Antibody replacements against an OmpA family protein

The target is an OmpA family protein from Alphaproteobacteria, and its sequence as modelled is: MRVGFDSGSAKLGPQASQQLKRIAEGMSKDEQLRLQLLAYAGGTSETASQARRLSLSRALAARSYLIGEGVRSTRIDVRALGNKSEGGPPDRIDIIITKR

The binder is an antibody Fv, numbered sequentially along each chain, and it began as: VH: EVQLVESGAEVKKPGASVKVSCKASGYTFTRYFIHWVRQAPGQRLEWMGWINPGTGYTKYSQKFQDRVTITRDTSASTAYMELSSLRSEDTAIYYCARSEREPSKGSYYLPFAALDYWGQGTLVTVSS VL: QSALTQPASVSGSPGQSITISCTGTSSDVGLLDFVSWFQQHPGKAPKLMLYDVSERPSGVSSRFSGSKSGNTASLTISGLQAEDEADYYCSSVTADADLVFGGGTKLTVL

Predicted starting complex, target first:
């Protein structure tokens, strides 16, 4: 449930787009499902605000894609976490599917 | 060759409805959103909504959401826009336009805003 | 629904460069790279000149360039020609997948 990005970019690559499309298809099968998009960007403590801004741009790009594929906006929560990754690729979104 | 061909001009009375068609050719219909955009004489472009032809899902501008219905027929590669409860200020040219829904092979995704092909426009006149 | 802000008109002489601004918000122009520019001659449908802030479709002259800083996108036309006289619209996509257009800018080539 991880979507990757190129360093310094919020653009969705072909693999990212395919992953999001599959998630949207799964969401259409159960209206009780919700998404949390936990977005990260690489950076240092000196560039933390730039990293948070880039992570927000990534989350919003993914949100816009999911809405275009039929996921209602109220089912998508976004968190821009910047450079506060606890491990894994620094330039990514973690997608958490919950039921409510 | 990509084309979007719209239905002919319409003259309507206030309170009526109008349905404009947009027939697509030269590309895979379900790979592109269809948007409806109107322009009153001498006025700016106004976005009305889009349809995802693959799913049938629509999104409408808040201004039009109570009066507009966008549909499609995938077997005919045609989108439709119906505007109800017409008023004189609805007199405008109504355009359909497409935007990429799925990225080209090996390309980054280019959502929504790149309206690369437009219909010729349909004049709808609302007069008493 | 808010519109993007453009100047009502700009003018320039043949051979000059001009810039048209398009100001939105952080939720559209500022954080998303979904800005497009359209050229519209009288009686014609709009034509896409730029997308994704600065990308040119095939067949669009390199005289047309785009940029963004903060919440403002810009279209620059270099080497102005008489046929550039038209209305120009910017558009963006919001985080909710709505499109918004600017109010349009009339370019006059003197």

Every structure and every effect on binding described here was computed; none was measured in a laboratory.

The first variant carried light-chain p.Ala95Gly, in the third light-chain loop (CDR-L3). Predicted binding was stronger than that of the parent sequence, here the starting antibody, so the replacement was kept. Ala95 had rested its small side chain against target Leu60, while its backbone hydrogen-bonded to target Arg63. Gly95 kept the backbone bond but gave up the Leu60 contact. Elsewhere, light-chain Asp52 formed a salt bridge with target Lys11, a pairing of opposite charges that may have helped.

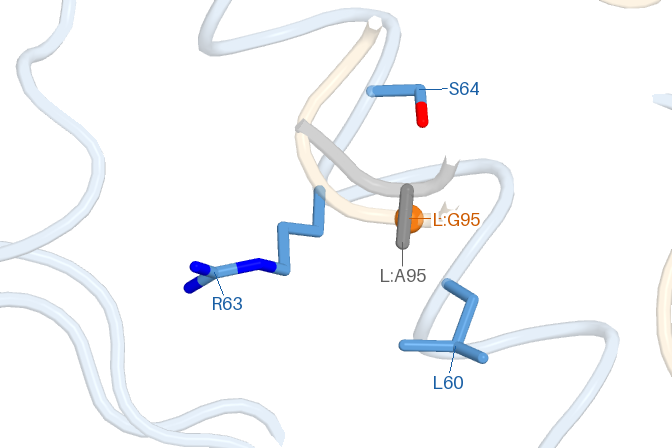
Light-chain p.Ala95Gly, with the old side chain in gray, the new residue in orange and target Leu60, Arg63 and Ser64 in blue. Dashes in these pictures mark polar contacts in a single prediction; the text follows the consensus of the predictions, so the two can differ.

The next variant tested light-chain p.Gly95Glu at the same position, now starting from glycine. Predicted binding was weaker, and Gly95 stayed. The backbone hydrogen bond to target Arg63 survived, and heavy-chain Pro103 gained a contact with target Ser17. The glutamate side chain itself made no steady contact, even though its negative charge might have been expected to suit nearby Arg63. Glycine had also been favored over alanine here, so one inference covers both results: side-chain bulk is unwelcome at this position.

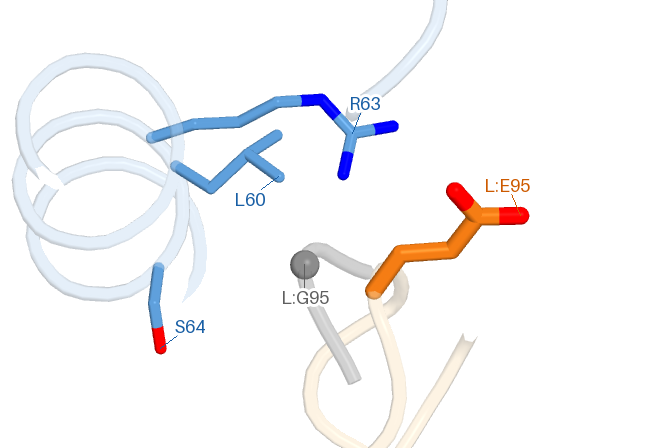
Light-chain p.Gly95Glu, shown with target Leu60, Arg63 and Ser64.

Light-chain p.Ala97Lys came next, also in CDR-L3. It was predicted to bind more weakly than the parent sequence and was set aside. Ala97 had sat against target Ile67, a small nonpolar side chain on a larger one. Lys97 reached further, hydrogen-bonding to both the side chain and the backbone of target Ser64 and touching Ser64, Ile67 and Gly68. Heavy-chain Lys59, however, lost its contact with Ile67. A likely reason is that a long, charged side chain suits the nonpolar surface of Ile67 poorly, so the added contacts did not pay for themselves.

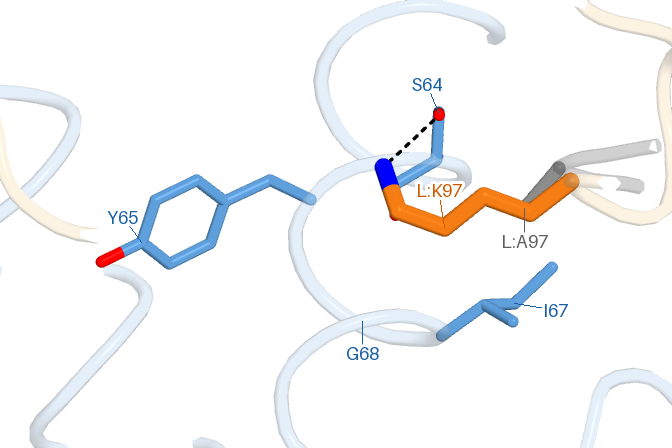
Light-chain p.Ala97Lys, shown with target Ser64, Tyr65, Ile67 and Gly68.

In light-chain p.Gly30Leu, the replacement fell in the first light-chain loop (CDR-L1). Predicted binding was stronger, and Leu30 joined Gly95 in the parent sequence. Gly30 had offered a backbone hydrogen bond to target Arg53, which disappeared, and Leu30 made no steady contact of its own. Light-chain Phe34 gained a contact with target Lys11, while heavy-chain Lys59 lost one with Ile67. This mixed exchange does not really explain the improvement.

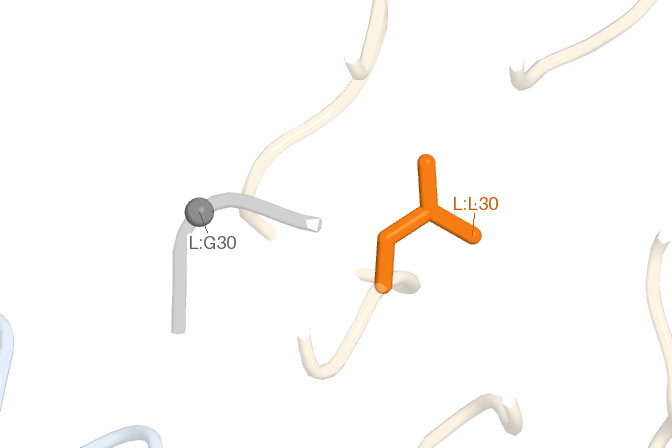
Light-chain p.Gly30Leu, with the old binder laid onto the new pose and no target residue close enough to be drawn.

Heavy-chain p.Trp50Leu altered the second heavy-chain loop (CDR-H2). Predicted binding was far weaker, and Trp50 was retained. The tryptophan had covered target Ile67 and Gly68 with its broad aromatic side chain; Leu50 held neither. Heavy-chain Lys59 recovered a contact with Ile67, but heavy-chain Arg101 now lay near target Lys21, which has the same positive charge. The simplest inference is that leucine, smaller and not aromatic, could not replace the surface that tryptophan had covered.

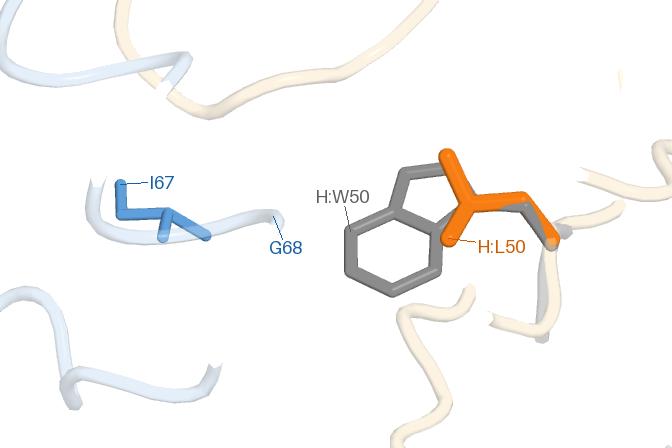
Heavy-chain p.Trp50Leu, shown with target Ile67 and Gly68.

Heavy-chain p.Thr55Ile was also a CDR-H2 replacement. Relative to the parent sequence, predicted binding was stronger, and Ile55 was carried forward with Gly95 and Leu30. Thr55 had made no steady contact with the target, whereas Ile55 lightly brushed target Glu69 and Gly70. Heavy-chain Arg101 again came close to the like-charged Lys21, which would not be expected to help. The extra nonpolar surface of isoleucine may have contributed, but such slight contacts explain the gain only in part.

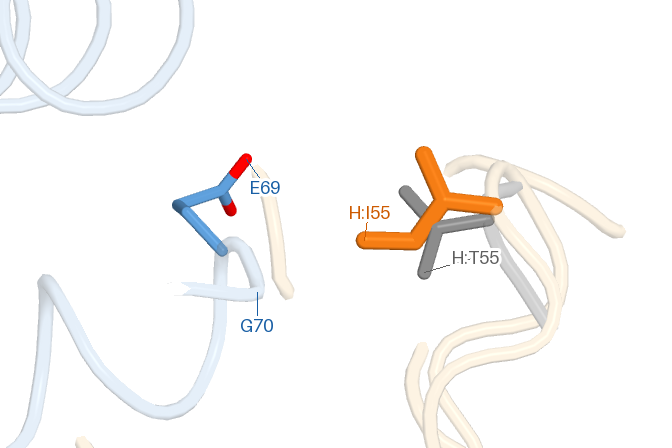
Heavy-chain p.Thr55Ile, shown with target Glu69 and Gly70.

Heavy-chain p.Gly106Asn moved attention to the long third heavy-chain loop (CDR-H3). Predicted binding was about unchanged, so Gly106 remained. Both residues only grazed target Pro14, and heavy-chain Arg101 added some contact with target Glu69. Asparagine's polar side chain found no partner on the target, which fits the flat result.

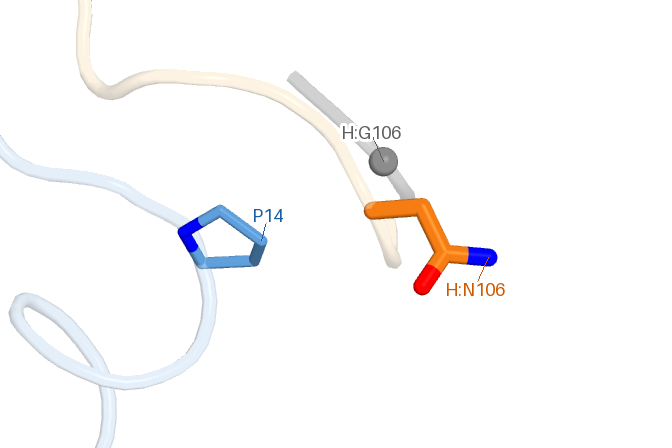
Heavy-chain p.Gly106Asn, shown with target Pro14.

With light-chain p.Asp33Leu, in CDR-L1, predicted binding stayed about level with the parent sequence, and the replacement was not adopted. Asp33 had only touched the edges of target Ala10 and Ser57. Leu33 settled more firmly against Ala10, one nonpolar side chain against another, and neighboring light-chain Leu30 now reached target Leu60. In exchange, light-chain Leu31 lost its contacts with Ser57 and Leu60, and heavy-chain Phe112 lost Ser64. Gains and losses may simply have offset one another.

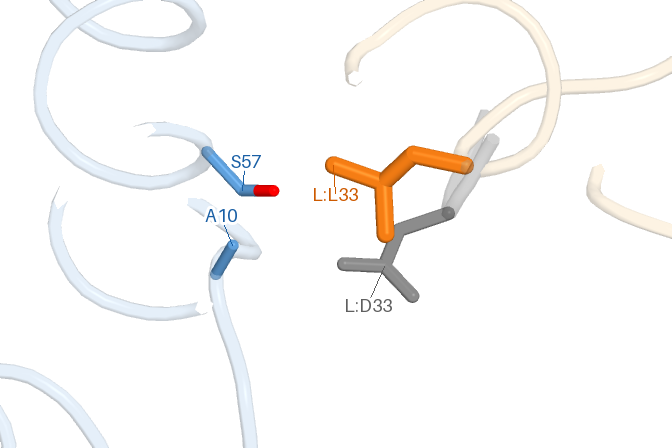
Light-chain p.Asp33Leu, shown with target Ala10 and Ser57.

Light-chain p.Phe34Val followed in the same loop. It left predicted binding about the same, and Phe34 was kept. The phenylalanine had touched target Ala10, Lys11 and Ala61, and the smaller valine held none of them steadily. Losing three contacts at no clear cost suggests that they contributed little to the prediction, although the poses do not show why.

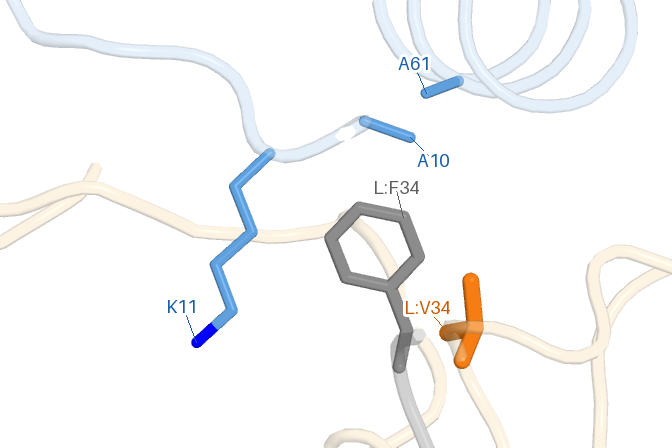
Light-chain p.Phe34Val, shown with target Ala10, Lys11 and Ala61.

Light-chain p.Leu31Ala trimmed a nearby side chain. There was no clear change in predicted binding, and the parent sequence kept Leu31. The leucine had lain against target Ser57 and Leu60, while Ala31 retained only a faint touch on Ser57. The contact with Leu60 therefore appears dispensable in this setting.

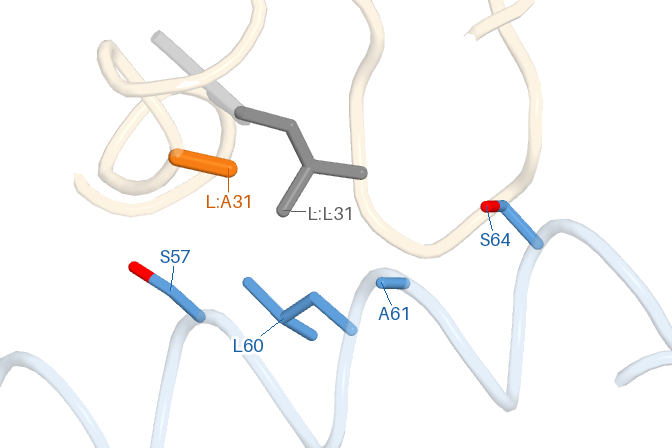
Light-chain p.Leu31Ala, shown with target Ser57, Leu60, Ala61 and Ser64.

Light-chain p.Leu31Phe enlarged the same residue instead. Predicted binding again held about steady, and Leu31 stayed in place. Phe31 kept the nonpolar contact with target Leu60 but not the one with Ser57, and heavy-chain Arg101 gained contact with target Glu69. Since neither a smaller nor a larger side chain shifted the prediction, size seems to matter little at this position.

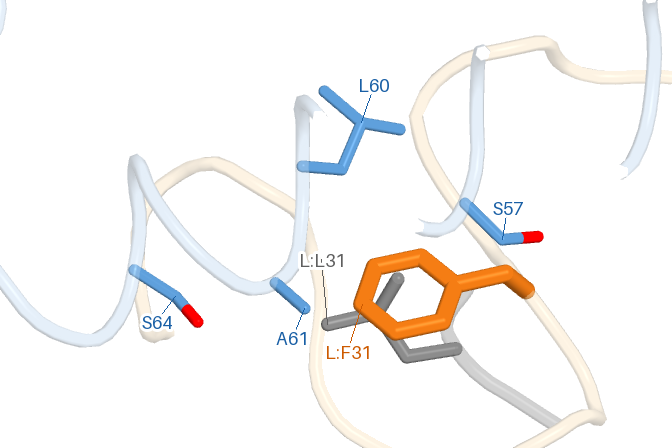
Light-chain p.Leu31Phe, shown with target Ser57, Leu60, Ala61 and Ser64.

Heavy-chain p.Tyr109His returned to CDR-H3. Predicted binding was about the same as for the parent sequence, and Tyr109 was retained. The tyrosine had packed against target Leu12 and Tyr65, and its backbone had shared a hydrogen bond with the backbone of Leu12. His109 lost that bond and Tyr65, leaving only a glancing touch on Leu12. So large a loss of contact might have been expected to make predicted binding weaker, and nothing in the poses accounts for the flat result.

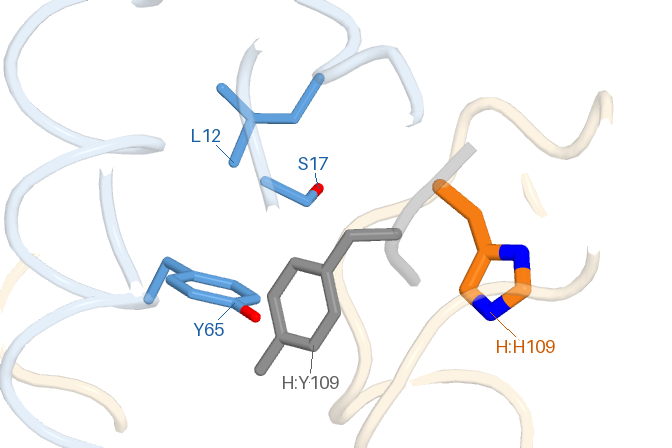
Heavy-chain p.Tyr109His, shown with target Leu12, Ser17 and Tyr65.

Light-chain p.Asp33Asn revisited CDR-L1 with a side chain of similar size but no charge. Predicted binding was essentially unaltered, and Asp33 remained. Where the aspartate had only skimmed target Ala10 and Ser57, Asn33 formed a hydrogen bond with Ser57. Light-chain Asp52, though, lost its contact with target Lys11. The new bond may have been balanced by that loss.

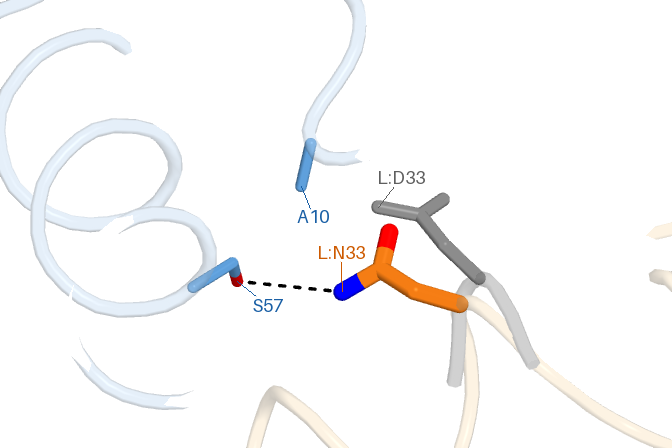
Light-chain p.Asp33Asn, shown with target Ala10 and Ser57.

Heavy-chain p.Asn52Arg placed a long, positively charged side chain in CDR-H2. Predicted binding was weaker, and Asn52 was kept. The asparagine side chain had hydrogen-bonded to the backbone of target Gly68. Arg52 preserved that bond, added another to the backbone of Glu69 and formed a salt bridge with the Glu69 side chain. Heavy-chain Lys59 also touched Ile67, but heavy-chain Phe112 lost Ser64. On contacts alone this looks favorable, so they do not explain the weaker prediction.

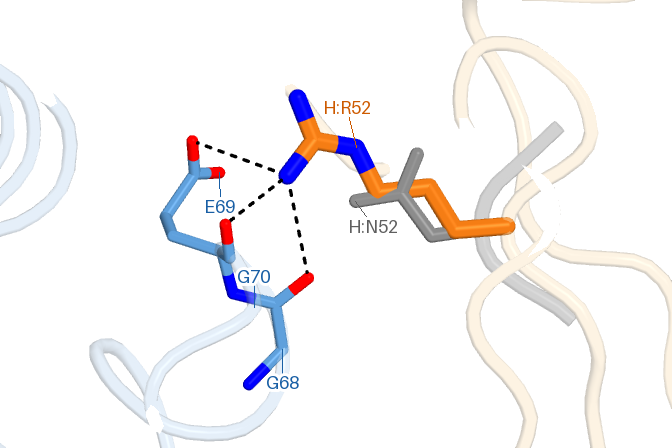
Heavy-chain p.Asn52Arg, shown with target Gly68, Glu69 and Gly70.

Heavy-chain p.Tyr57Gln, another CDR-H2 replacement, exchanged an aromatic side chain for a polar one. Predicted binding was about unchanged, and Tyr57 was retained. The tyrosine had packed against target Ile67 and Gly70; Gln57 kept Gly70 and lost Ile67. Heavy-chain Trp50 still covered Ile67, which may be why the loss went unnoticed.

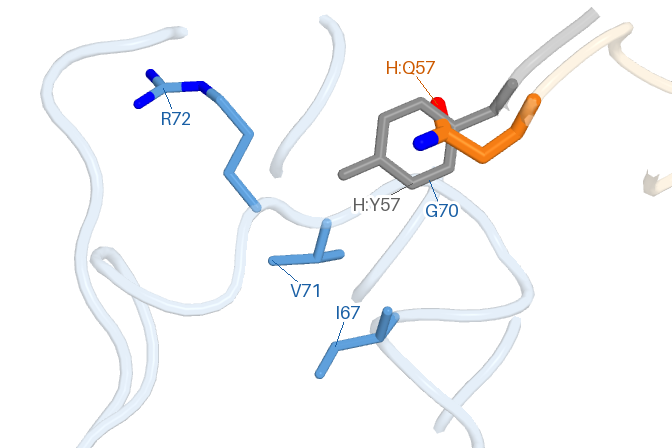
Heavy-chain p.Tyr57Gln, shown with target Ile67, Gly70, Val71 and Arg72.

The best design overall was therefore the starting antibody with light-chain p.Ala95Gly + light-chain p.Gly30Leu + heavy-chain p.Thr55Ile, and its predicted binding was far stronger than that of the start: VH: EVQLVESGAEVKKPGASVKVSCKASGYTFTRYFIHWVRQAPGQRLEWMGWINPGIGYTKYSQKFQDRVTITRDTSASTAYMELSSLRSEDTAIYYCARSEREPSKGSYYLPFAALDYWGQGTLVTVSS VL: QSALTQPASVSGSPGQSITISCTGTSSDVLLLDFVSWFQQHPGKAPKLMLYDVSERPSGVSSRFSGSKSGNTASLTISGLQAEDEADYYCSSVTGDADLVFGGGTKLTVL

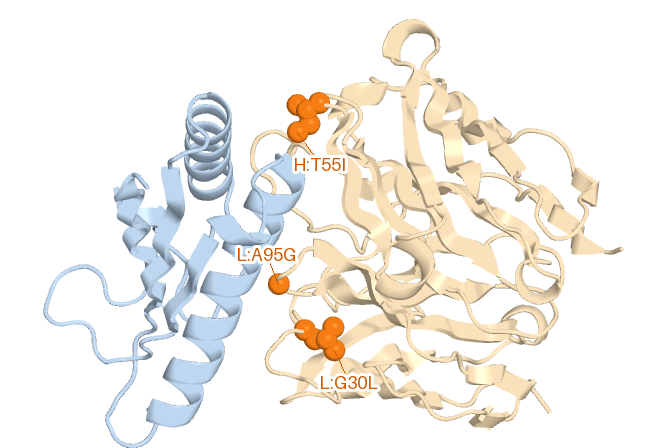
The whole final complex, with the target in pale blue, the binder in pale orange and the replaced side chains as orange spheres.

What the predictions favor for this target is, first, a broad aromatic side chain at heavy-chain position 50, lying over target Ile67 and Gly68. Leucine there brought the largest predicted loss, though no other aromatic was tried. Heavy-chain position 52 favors the compact, polar asparagine over arginine, even though arginine gained a salt bridge. At heavy-chain position 55, nonpolar isoleucine was preferred to threonine.

On the light chain, position 95 favors glycine over both alanine and glutamate in the predictions; its backbone bond to target Arg63 persisted throughout. Position 97 favors small alanine over lysine beside Ile67. Position 30 favors leucine over glycine, for reasons the contacts leave open.

Other positions looked tolerant of the replacements tried: heavy-chain 57, 106 and 109, and light-chain 31, 33 and 34. Each was tested singly, so changing several together could still matter. Heavy-chain Arg101 and Glu102 and light-chain Asp96 form salt bridges with target Glu69, Lys21 and Arg63, and heavy-chain Phe33, Tyr108 and Phe112 also meet the target. None of these six was replaced, so keeping them is a cautious choice rather than a tested lesson.

The changes to avoid, on these predictions, are shrinking heavy-chain Trp50, adding bulk at light-chain 95, and placing long charged side chains at heavy-chain 52 or light-chain 97. More contacts did not reliably mean stronger predicted binding.